# A nanobody against the helices and hairpin of an ArsR/SmtB transcription factor

A surface rich in arginine poses an awkward chemical problem. Its long, flexible side chains are comfortable in water, so a binder has to repay the cost of ordering and burying them. This site, on an ArsR/SmtB family transcription factor from Alphaproteobacteria, spread such residues over helices and a neighbouring β-hairpin, alongside glutamates and valines. All structures and binding effects described here were predicted by computation, and none was measured.

Target sequence: MQSGATGPAILDALGDPIRRLIYQRLSRRPSNVTNLAKGVPVSRSAVSHHLRVLRDALLVDVEVEGRHRVYSLRREGLEPLQGWIAEIGAARAAASGGRT

Starting nanobody (VHH): QVQLVESGGGPVEAGGSLRLSCAASGRFSSDYFLAWFRQAPGKEREFLSVLNWGSGRASIADSVKGRFTMSRDPAKITVYLQMNGLKPEDTAVYYCAATWLSDNDDLSDENAYDDWGQGTQVTVSS

In silico complex, binder last:
């Protein structure tokens, strides 16, 4: 099991509108800082910072292709958030009496 | 900030082999890329290879493909450059460099790298 991101940490990482836009663009295809910066109203430096936040949350991967750095979505990156949301739902059901 | 220390350079006969080591320390994470460059006297610094620390995948410059390979040892926090079939033209100072999630997408560009080792001399006699 890969240590790292929790559901709340993922939620925090996706709490920024620019970071959500970057994440959505990566959901369509892998990309680099140069191409990502063309589509957002922030500097290349800011894009790199946002990618770091997404990487720290284990939402994106970075790799070398040829001699270039390329970012992509981590395939199972959202699973801890999905699990955390499901746990909240189960806790609510138990708290409301648990009767079936 | 990563500290890099190269070792393993020295004299070698043509056709011989050397393995260079670059030990990393300091603030280091799986997001780092580590590269080997070299600089022959009077020449510009030349990109040789880059490795994604997190994945262990490496890319080798065409000029040395088939002769040089790059690898890592996670337990020693070290990257290696294995150099086979050495030629007098391989005589140079070899540098290890590291970069983190920067805005420069070109990993063959020496300006993409933030941290550099001191270099180790490789001298190939004919």
């Amino acid at each position: 099991m890969q240590s790292g991101a929790t559901g709340p940490a993922i939620l925090d990482a996706l709490g920024d509108p620019i970071r959500r836009l970057i994440y959505q663009r990566l959901s369509r295809r892998p990309s680099n800082v140069t191409n990502l910066a063309k589509g957002v109203p922030v500097s290349r430096s800011a894009v790199s910072h946002h990618l770091r936040v997404l990487r720290d949350a284990l939402l994106v991967d970075v790799e070398v292709e040829g001699r270039h750095r390329v970012y992509s979505l981590r395939r199972e990156g959202l699973e801890p958030l999905q699990g955390w949301i499901a746990e909240i739902g189960a806790a609510r059901a138990a708290a409301s009496g648990g009767r079936t | 900030q990563v500290q890099l220390v190269e070792s393993g350079g020295g004299p070698v006969e043509a056709g011989g082999s050397l393995r260079l080591s670059c030990a990393a320390s300091g603030r280091f994470s799986s997001d780092y890329f580590l590269a080997w460059f070299r600089q022959a006297p009077g020449k510009e610094r030349e990109f040789l290879s880059v490795l994604n620390w997190g994945s262990g995948r490496a890319s080798i410059a065409d000029s040395v493909k088939g002769r040089f390979t790059m690898s890592r040892d996670p337990a020693k926090i070290t990257v290696y450059l294995q150099m086979n079939g050495l030629k007098p033209e391989d005589t140079a100072v070899y540098y290890c460099a590291a970069t983190w999630l920067s805005d420069n997408d070109d990993l063959s560009d020496e300006n993409a790298y933030d941290d550099w080792g001191q270099g180790t001399q490789v001298t190939v006699s004919s």

Numbering runs sequentially along each chain and follows no antibody scheme. Mutations always refer to the binder. Each trial was built on, and compared with, the current lead, which at first was the starting nanobody.

## CDR3 and CDR1 against the helices

Trial 1 made D105A in CDR3. The aspartate had rested against target N32 and V33, hydrogen bonding to the backbone of V33 and T34 and to the T34 side chain, while its own backbone paired with target R69. The result was a large predicted loss, and the complex could no longer be placed reliably. The carboxylate probably capped exposed amides at the start of a target helix, which alanine cannot do.

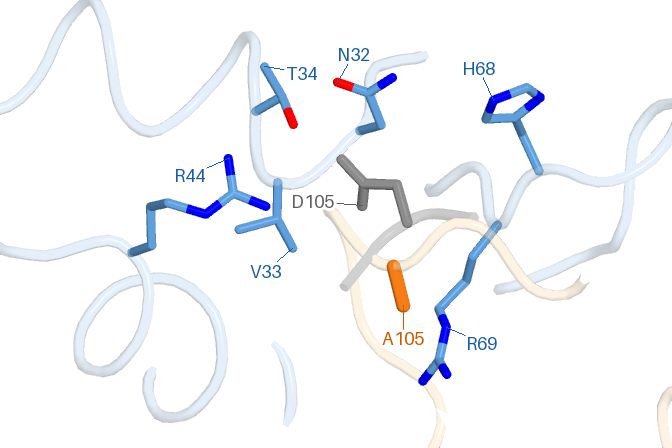
D105A laid onto the earlier pose near target N32, V33 and T34, with the old side chain gray, the new one orange and target residues blue. These views use one predicted model apiece and draw its polar contacts as dashes; some don't hold up in repeat predictions, and the text doesn't count them.

Trial 2 combined D31S+W100P+N104D. Binder D31 had formed a salt bridge with target R55, W100 had a backbone hydrogen bond to target R69, and N104 had grazed target R44 and R69. The variant scored far below the current lead and gave no dependable binding geometry. Removing the salt bridge, constraining the backbone with proline or adding an acid could each have contributed.

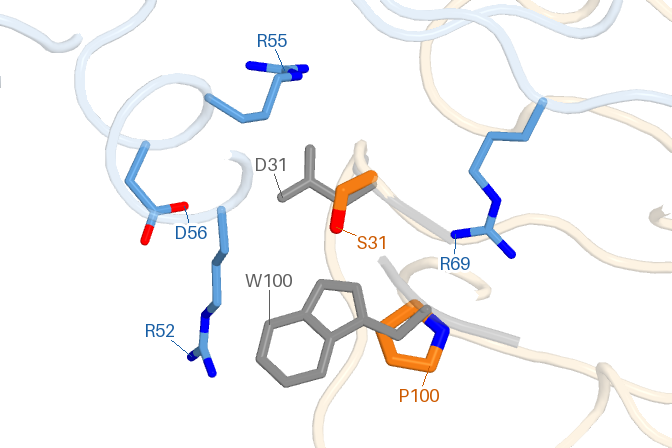
D31S and W100P laid onto the earlier pose, with target R52, R55, D56 and R69.

Trial 3 made D114S, at a CDR3 position with no persistent target contact. It was predicted to be beneficial and became the current lead. The serine also stayed clear of the target, so the contacts did not explain the gain.

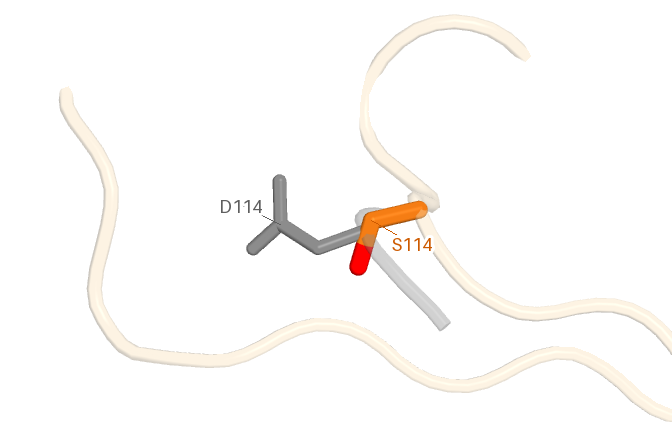
D114S, with no target residue close enough to draw.

Trial 4 tried S30Y+W100Q+S102Y. Binder S30 had brushed target R55, W100 had lain against target R52 and bonded to R69 through its backbone, and S102 had lightly met target V33, S48 and R69. The set was predicted to weaken binding. Y30 made only glancing contacts, Q100 had just a backbone bond to target R52, and Y102 spread across target S48, L51, R52, R55 and Y71. The added contact apparently did not pay for the changes around it, including lost packing of binder L101 on target V62 and D103 on target R44.

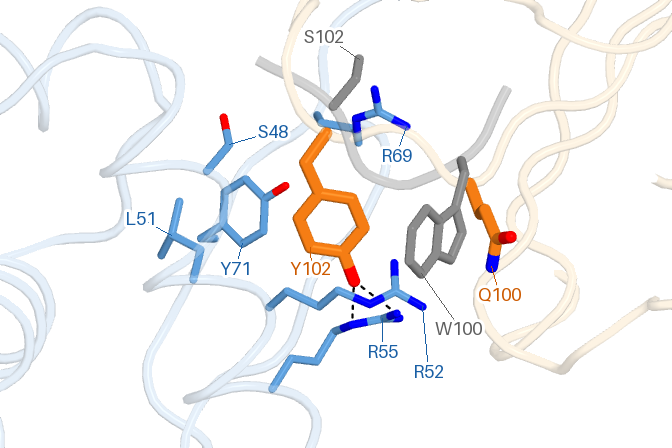
S102Y and W100Q, with target S48, L51, R52, R55, R69 and Y71.

## CDR2 at the hairpin and the neighbouring CDR3 loop

In trial 5, S55F replaced a CDR2 serine that had hydrogen bonded to target E63. Binding was predicted to weaken sharply, and no trustworthy pose emerged. A phenyl ring cannot supply that bond and may have crowded the carboxylate.

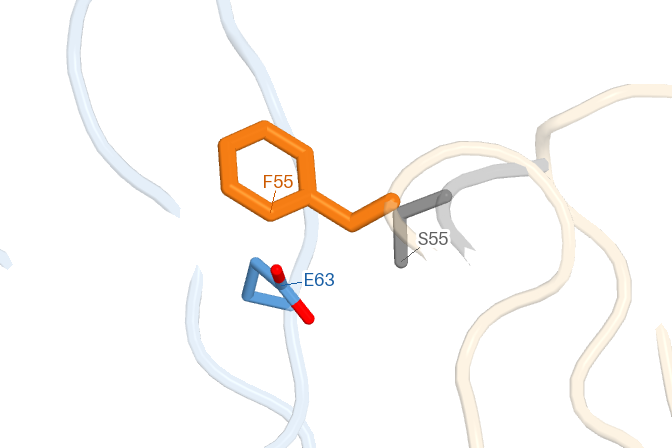
S55F beside target E63.

Trial 6 made S59T+S102E+N104Y. Binder S59 had bonded to the backbone of target G66, while S102 and N104 had only light contacts, both including target R69. This brought a large predicted loss. Yet T59 kept the G66 bond, E102 formed salt bridges with target R52 and R55, and Y104 made a backbone bond to target R69. Binder W100 lost its R69 bond, and L101 and D103 again lost packing. A displaced CDR3 may have outweighed the new charge pairs, though no single mutation could be blamed.

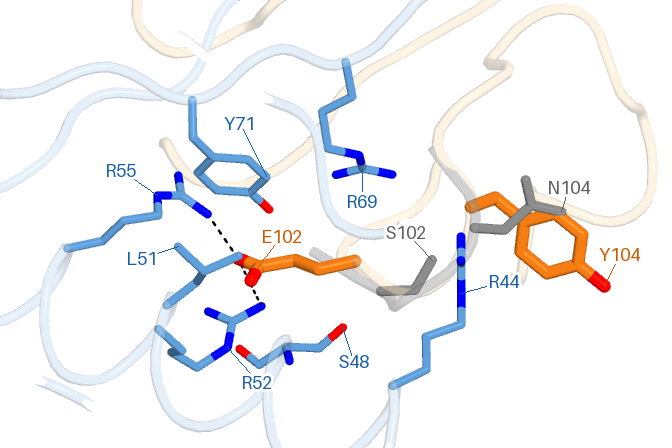
S102E and N104Y, with target R44, S48, R52, R55 and R69.

Trial 7 tested S102Y alone, replacing the serine that skimmed target V33, S48 and R69. It scored below the current lead. The ring again covered target S48, L51, R52, R55 and Y71. The backbone bond to target R69 passed from binder W100 to L101, while L101 left target V62 and D103 lost its packing on target R44. The tyrosine seemed to fit only by shifting its neighbours.

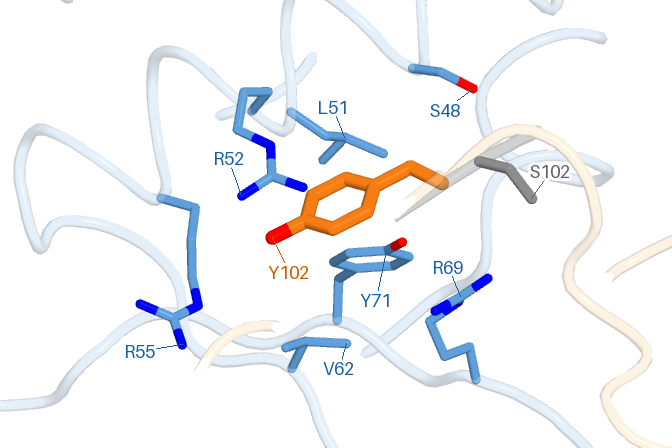
S102Y among target S48, L51, R52, R55 and Y71.

Trial 8 combined S55K+N104Y+D106T. Binder S55 had bonded to target E63, N104 had sat loosely by target R44 and R69, and D106 by target R67 and H68. The combination was predicted to be strongly deleterious, with no reliable docking. Lysine might have complemented E63 in charge, but its length may have been unsuitable. The accompanying mutations left that open.

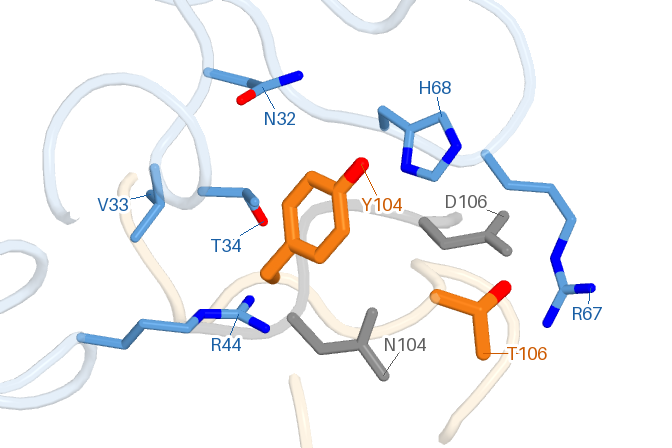
N104Y and D106T, with target R44, R67 and H68.

Trial 9 made N52E. The binder's asparagine had leaned on target E63 and hydrogen bonded to it and to the backbone of target V62. The variant scored far below the current lead, and its placement was uncertain. Glutamate probably both removed a hydrogen bond donor and repelled E63.

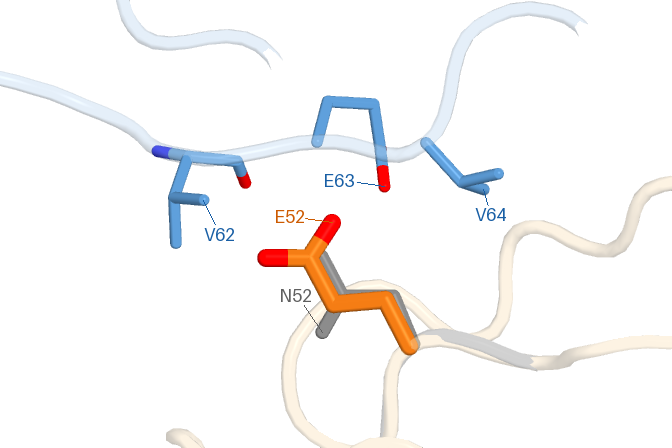
N52E laid onto the earlier pose, with target V62, E63 and V64.

## CDR3 along the arginine-rich face

Trial 10 made S102E+D103H+D105H. Binder S102 had been lightly engaged, D103 had met target R44 through packing and a backbone bond, and D105 had held the helix start at target V33 and T34. A large predicted loss followed. E102 paired with target R55, but H103 kept only faint contacts. H105 still bonded to T34, though no longer to the backbone of V33 and T34. Losing that cap was a plausible cause, but was not isolated here.

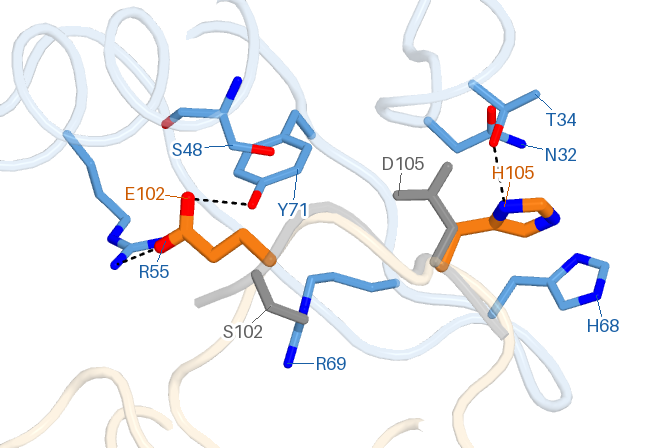
D105H and S102E, with target N32, T34, R55, R69 and Y71.

Trial 11 made W100Y, where the tryptophan had lain against target R52 and made a backbone bond to target R69. This gave a predicted gain, and the variant, carrying D114S+W100Y, became the current lead. Tyrosine kept both interactions. Binder D103 gained a backbone bond to target S48, while S108 lost a hydrogen bond to target R67. The smaller ring may have let the loop settle better while still offering the arginine an aromatic face.

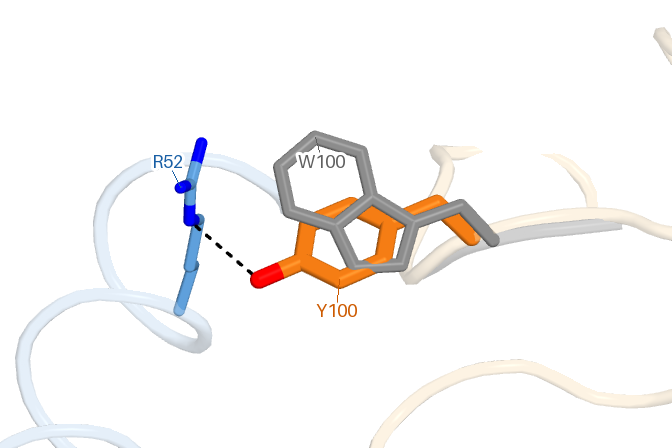
W100Y beside target R52.

Trial 12 tried L101H+S102E+L107R. Binder L101 had nestled against target R52, R55 and V62, and S102 had backbone bonds to target S48 and R69. L107 had contacted target V64, H68 and R69 and paired its backbone with R67. The set was predicted to weaken binding greatly and yielded no credible pose. Replacing both leucines with polar residues, one of them positive among arginines, probably cost nonpolar packing, though the individual effects were unresolved.

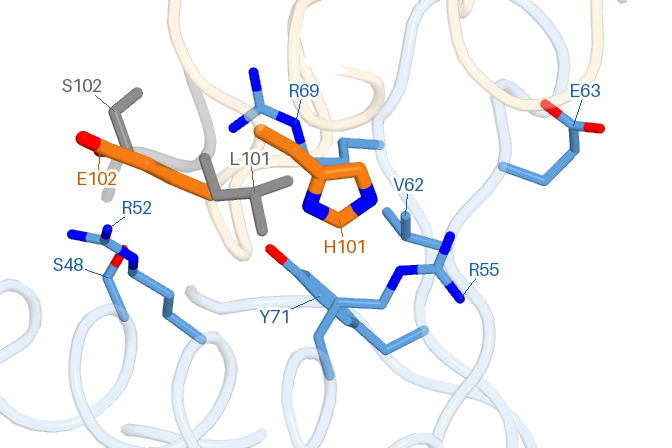
L101H and S102E laid onto the earlier pose, with target S48, R52, R55, V62 and R69.

Trial 13 made Y32H in CDR1, where the tyrosine had no lasting target contact. It was predicted to be neutral and was not retained. Histidine likewise made none, and a new backbone bond from binder L101 to target R52 brought no clear benefit.

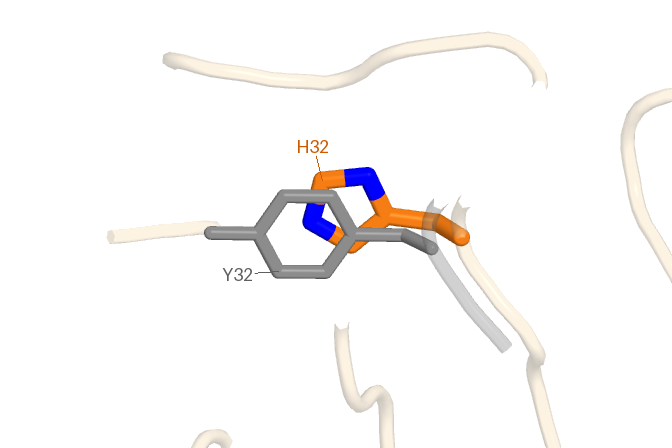
Y32H, with no target residue near enough to show.

Trial 14 made N104D alone, at the asparagine that grazed target R44 and R69. It scored far below the current lead. The aspartate formed no salt bridge with either arginine. Binder L101 lost packing on target R55, S102 its backbone bond to target R69, and D103 its packing on target R44. Another negative charge between binder D103 and D105 may have distorted the loop. This mutation might also account for part of the loss in trial 2.

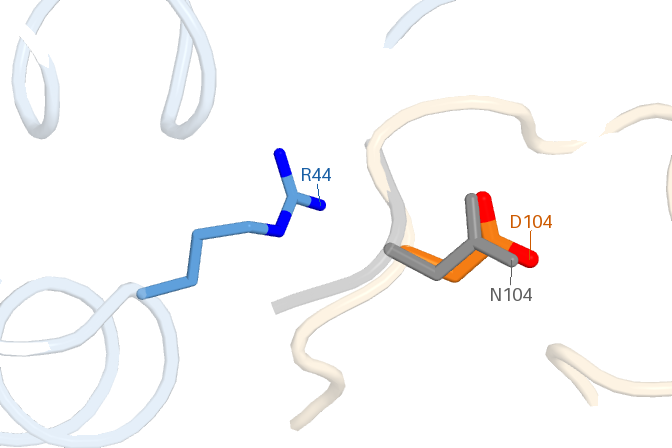
N104D near target R44.

Trial 15 made S102T, where serine had bonded through its backbone to target S48 and R69. The variant scored about level with the current lead, which stayed in place. Threonine preserved those bonds, suggesting room for an extra methyl group where tyrosine had disturbed the loop.

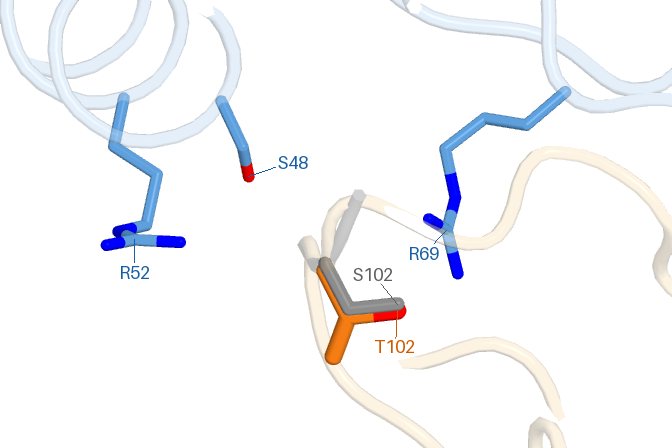
S102T with target S48, R52 and R69.

## The hairpin and the adjoining helix ends

Trial 16 combined N52R+D103E+S108D. Binder N52 had bonded to target V62 and E63, D103 had lain against target R44 and S45 with backbone bonds to R44 and S48, and S108 had touched target R67. The set was predicted to strengthen binding and became the current lead. The binder's new R52 kept the V62 backbone bond and formed a salt bridge with target E63, despite approaching the like charge of target R55. E103 gave up the S48 bond but reached the backbone of target S45, and D108 formed a salt bridge with target R67. Better charge matching on the hairpin was a likely explanation, although the gain belonged to the set as a whole.

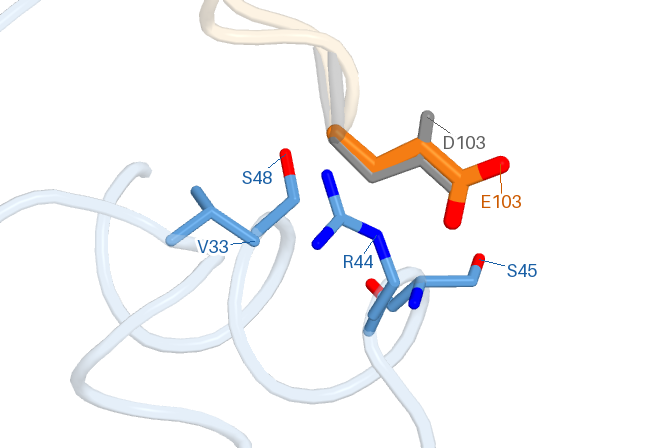
D103E with target V33, R44, S45 and S48.

Trial 17 made D31Y+F33D+S102H. Binder D31 had paired with target R55, F33 had covered target E63, V64 and R69, and S102 had backbone bonds to target S48 and R69. The predicted loss was large, and no convincing complex formed. Any of the mutations could have mattered, since they removed a salt bridge, put an acid near target E63 and enlarged position 102.

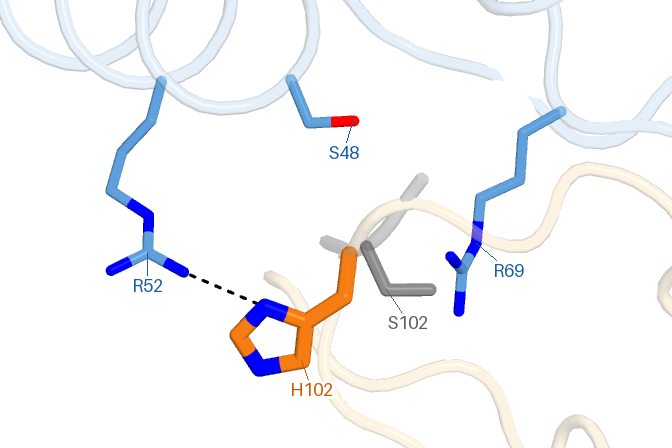
S102H with target S48, R52 and R69.

Trial 18 made F33Y, at the binder ring seated against target E63, V64 and R69. It was predicted to be strongly deleterious, leaving the pose unresolved. Because only a hydroxyl was added, the ring probably occupied a snug space with little room for a polar tip.

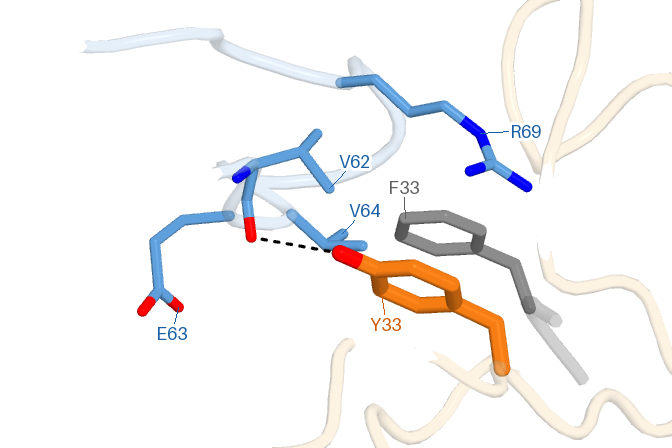
F33Y with target V62, E63, V64 and R69.

Trial 19 made D105E, lengthening the acid that had bonded to target V33 and T34 and paired its backbone with target R69. The variant scored far below the current lead. Glutamate lost those bonds, instead bonding to target S48 and Y71 and forming a salt bridge with R69, while binder E103 lost its backbone bond to target R44. Together with the alanine and histidine variants, this suggested that the helix cap depended on aspartate's exact reach as well as its charge.

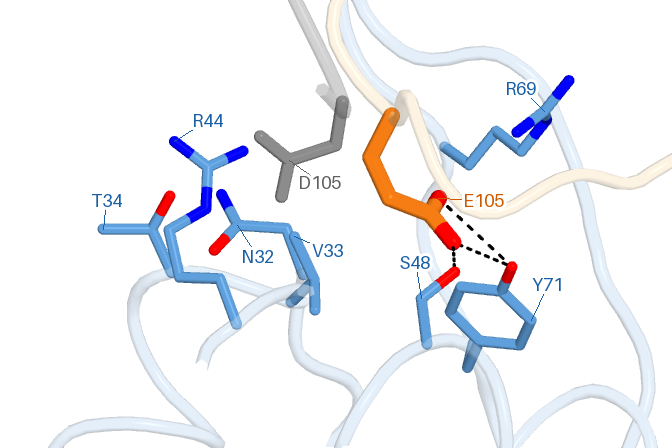
D105E with target V33, T34, S48, R69 and Y71.

## The resulting interface

The best design came from trial 16 and carried N52R+W100Y+D103E+S108D+D114S. It scored far above the starting nanobody, and its modelled interface was confident.

Final sequence: QVQLVESGGGPVEAGGSLRLSCAASGRFSSDYFLAWFRQAPGKEREFLSVLRWGSGRASIADSVKGRFTMSRDPAKITVYLQMNGLKPEDTAVYYCAATYLSENDDLDDENAYSDWGQGTQVTVSS

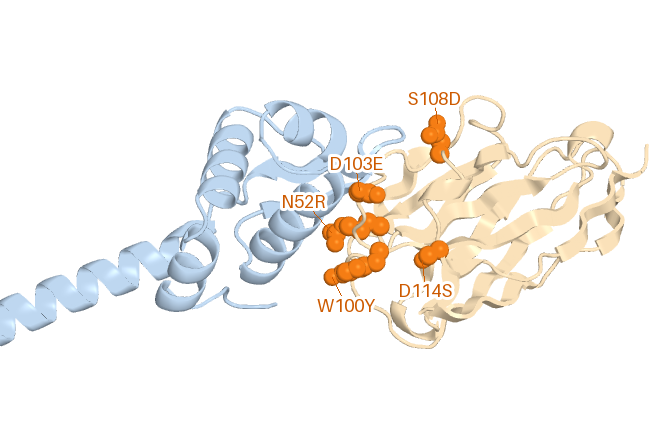
The final complex, with the target pale blue, the binder pale orange and side chains that differ from the start as orange spheres.

On the helices, the predictions favored aspartate at binder position 105 against target V33 and T34, tyrosine at 100 against target R52, a small serine or threonine at 102, and neutral asparagine at 104. Binder D31 paired with target R55 and the leucines at 101 and 107 supplied nonpolar packing, though these were changed only in combinations.

On the hairpin, they favored phenylalanine at binder position 33 against target E63, V64 and R69, with serine at 55 and a hydrogen bond donor at 52 facing target E63. Arginine at 52, glutamate at 103 and an aspartate at 108 facing target R67 were favored as a group. Serine at 114 helped without contacting the target.

The predictions disfavored acids at binder positions 52 and 104, bulky rings at 55 and 102, a hydroxyl on the ring at 33, and shortening or lengthening the side chain at 105. Despite the target's many arginines, new salt bridges were predicted to pay off only in a variant that kept the helix cap and the packing of CDR3 in place.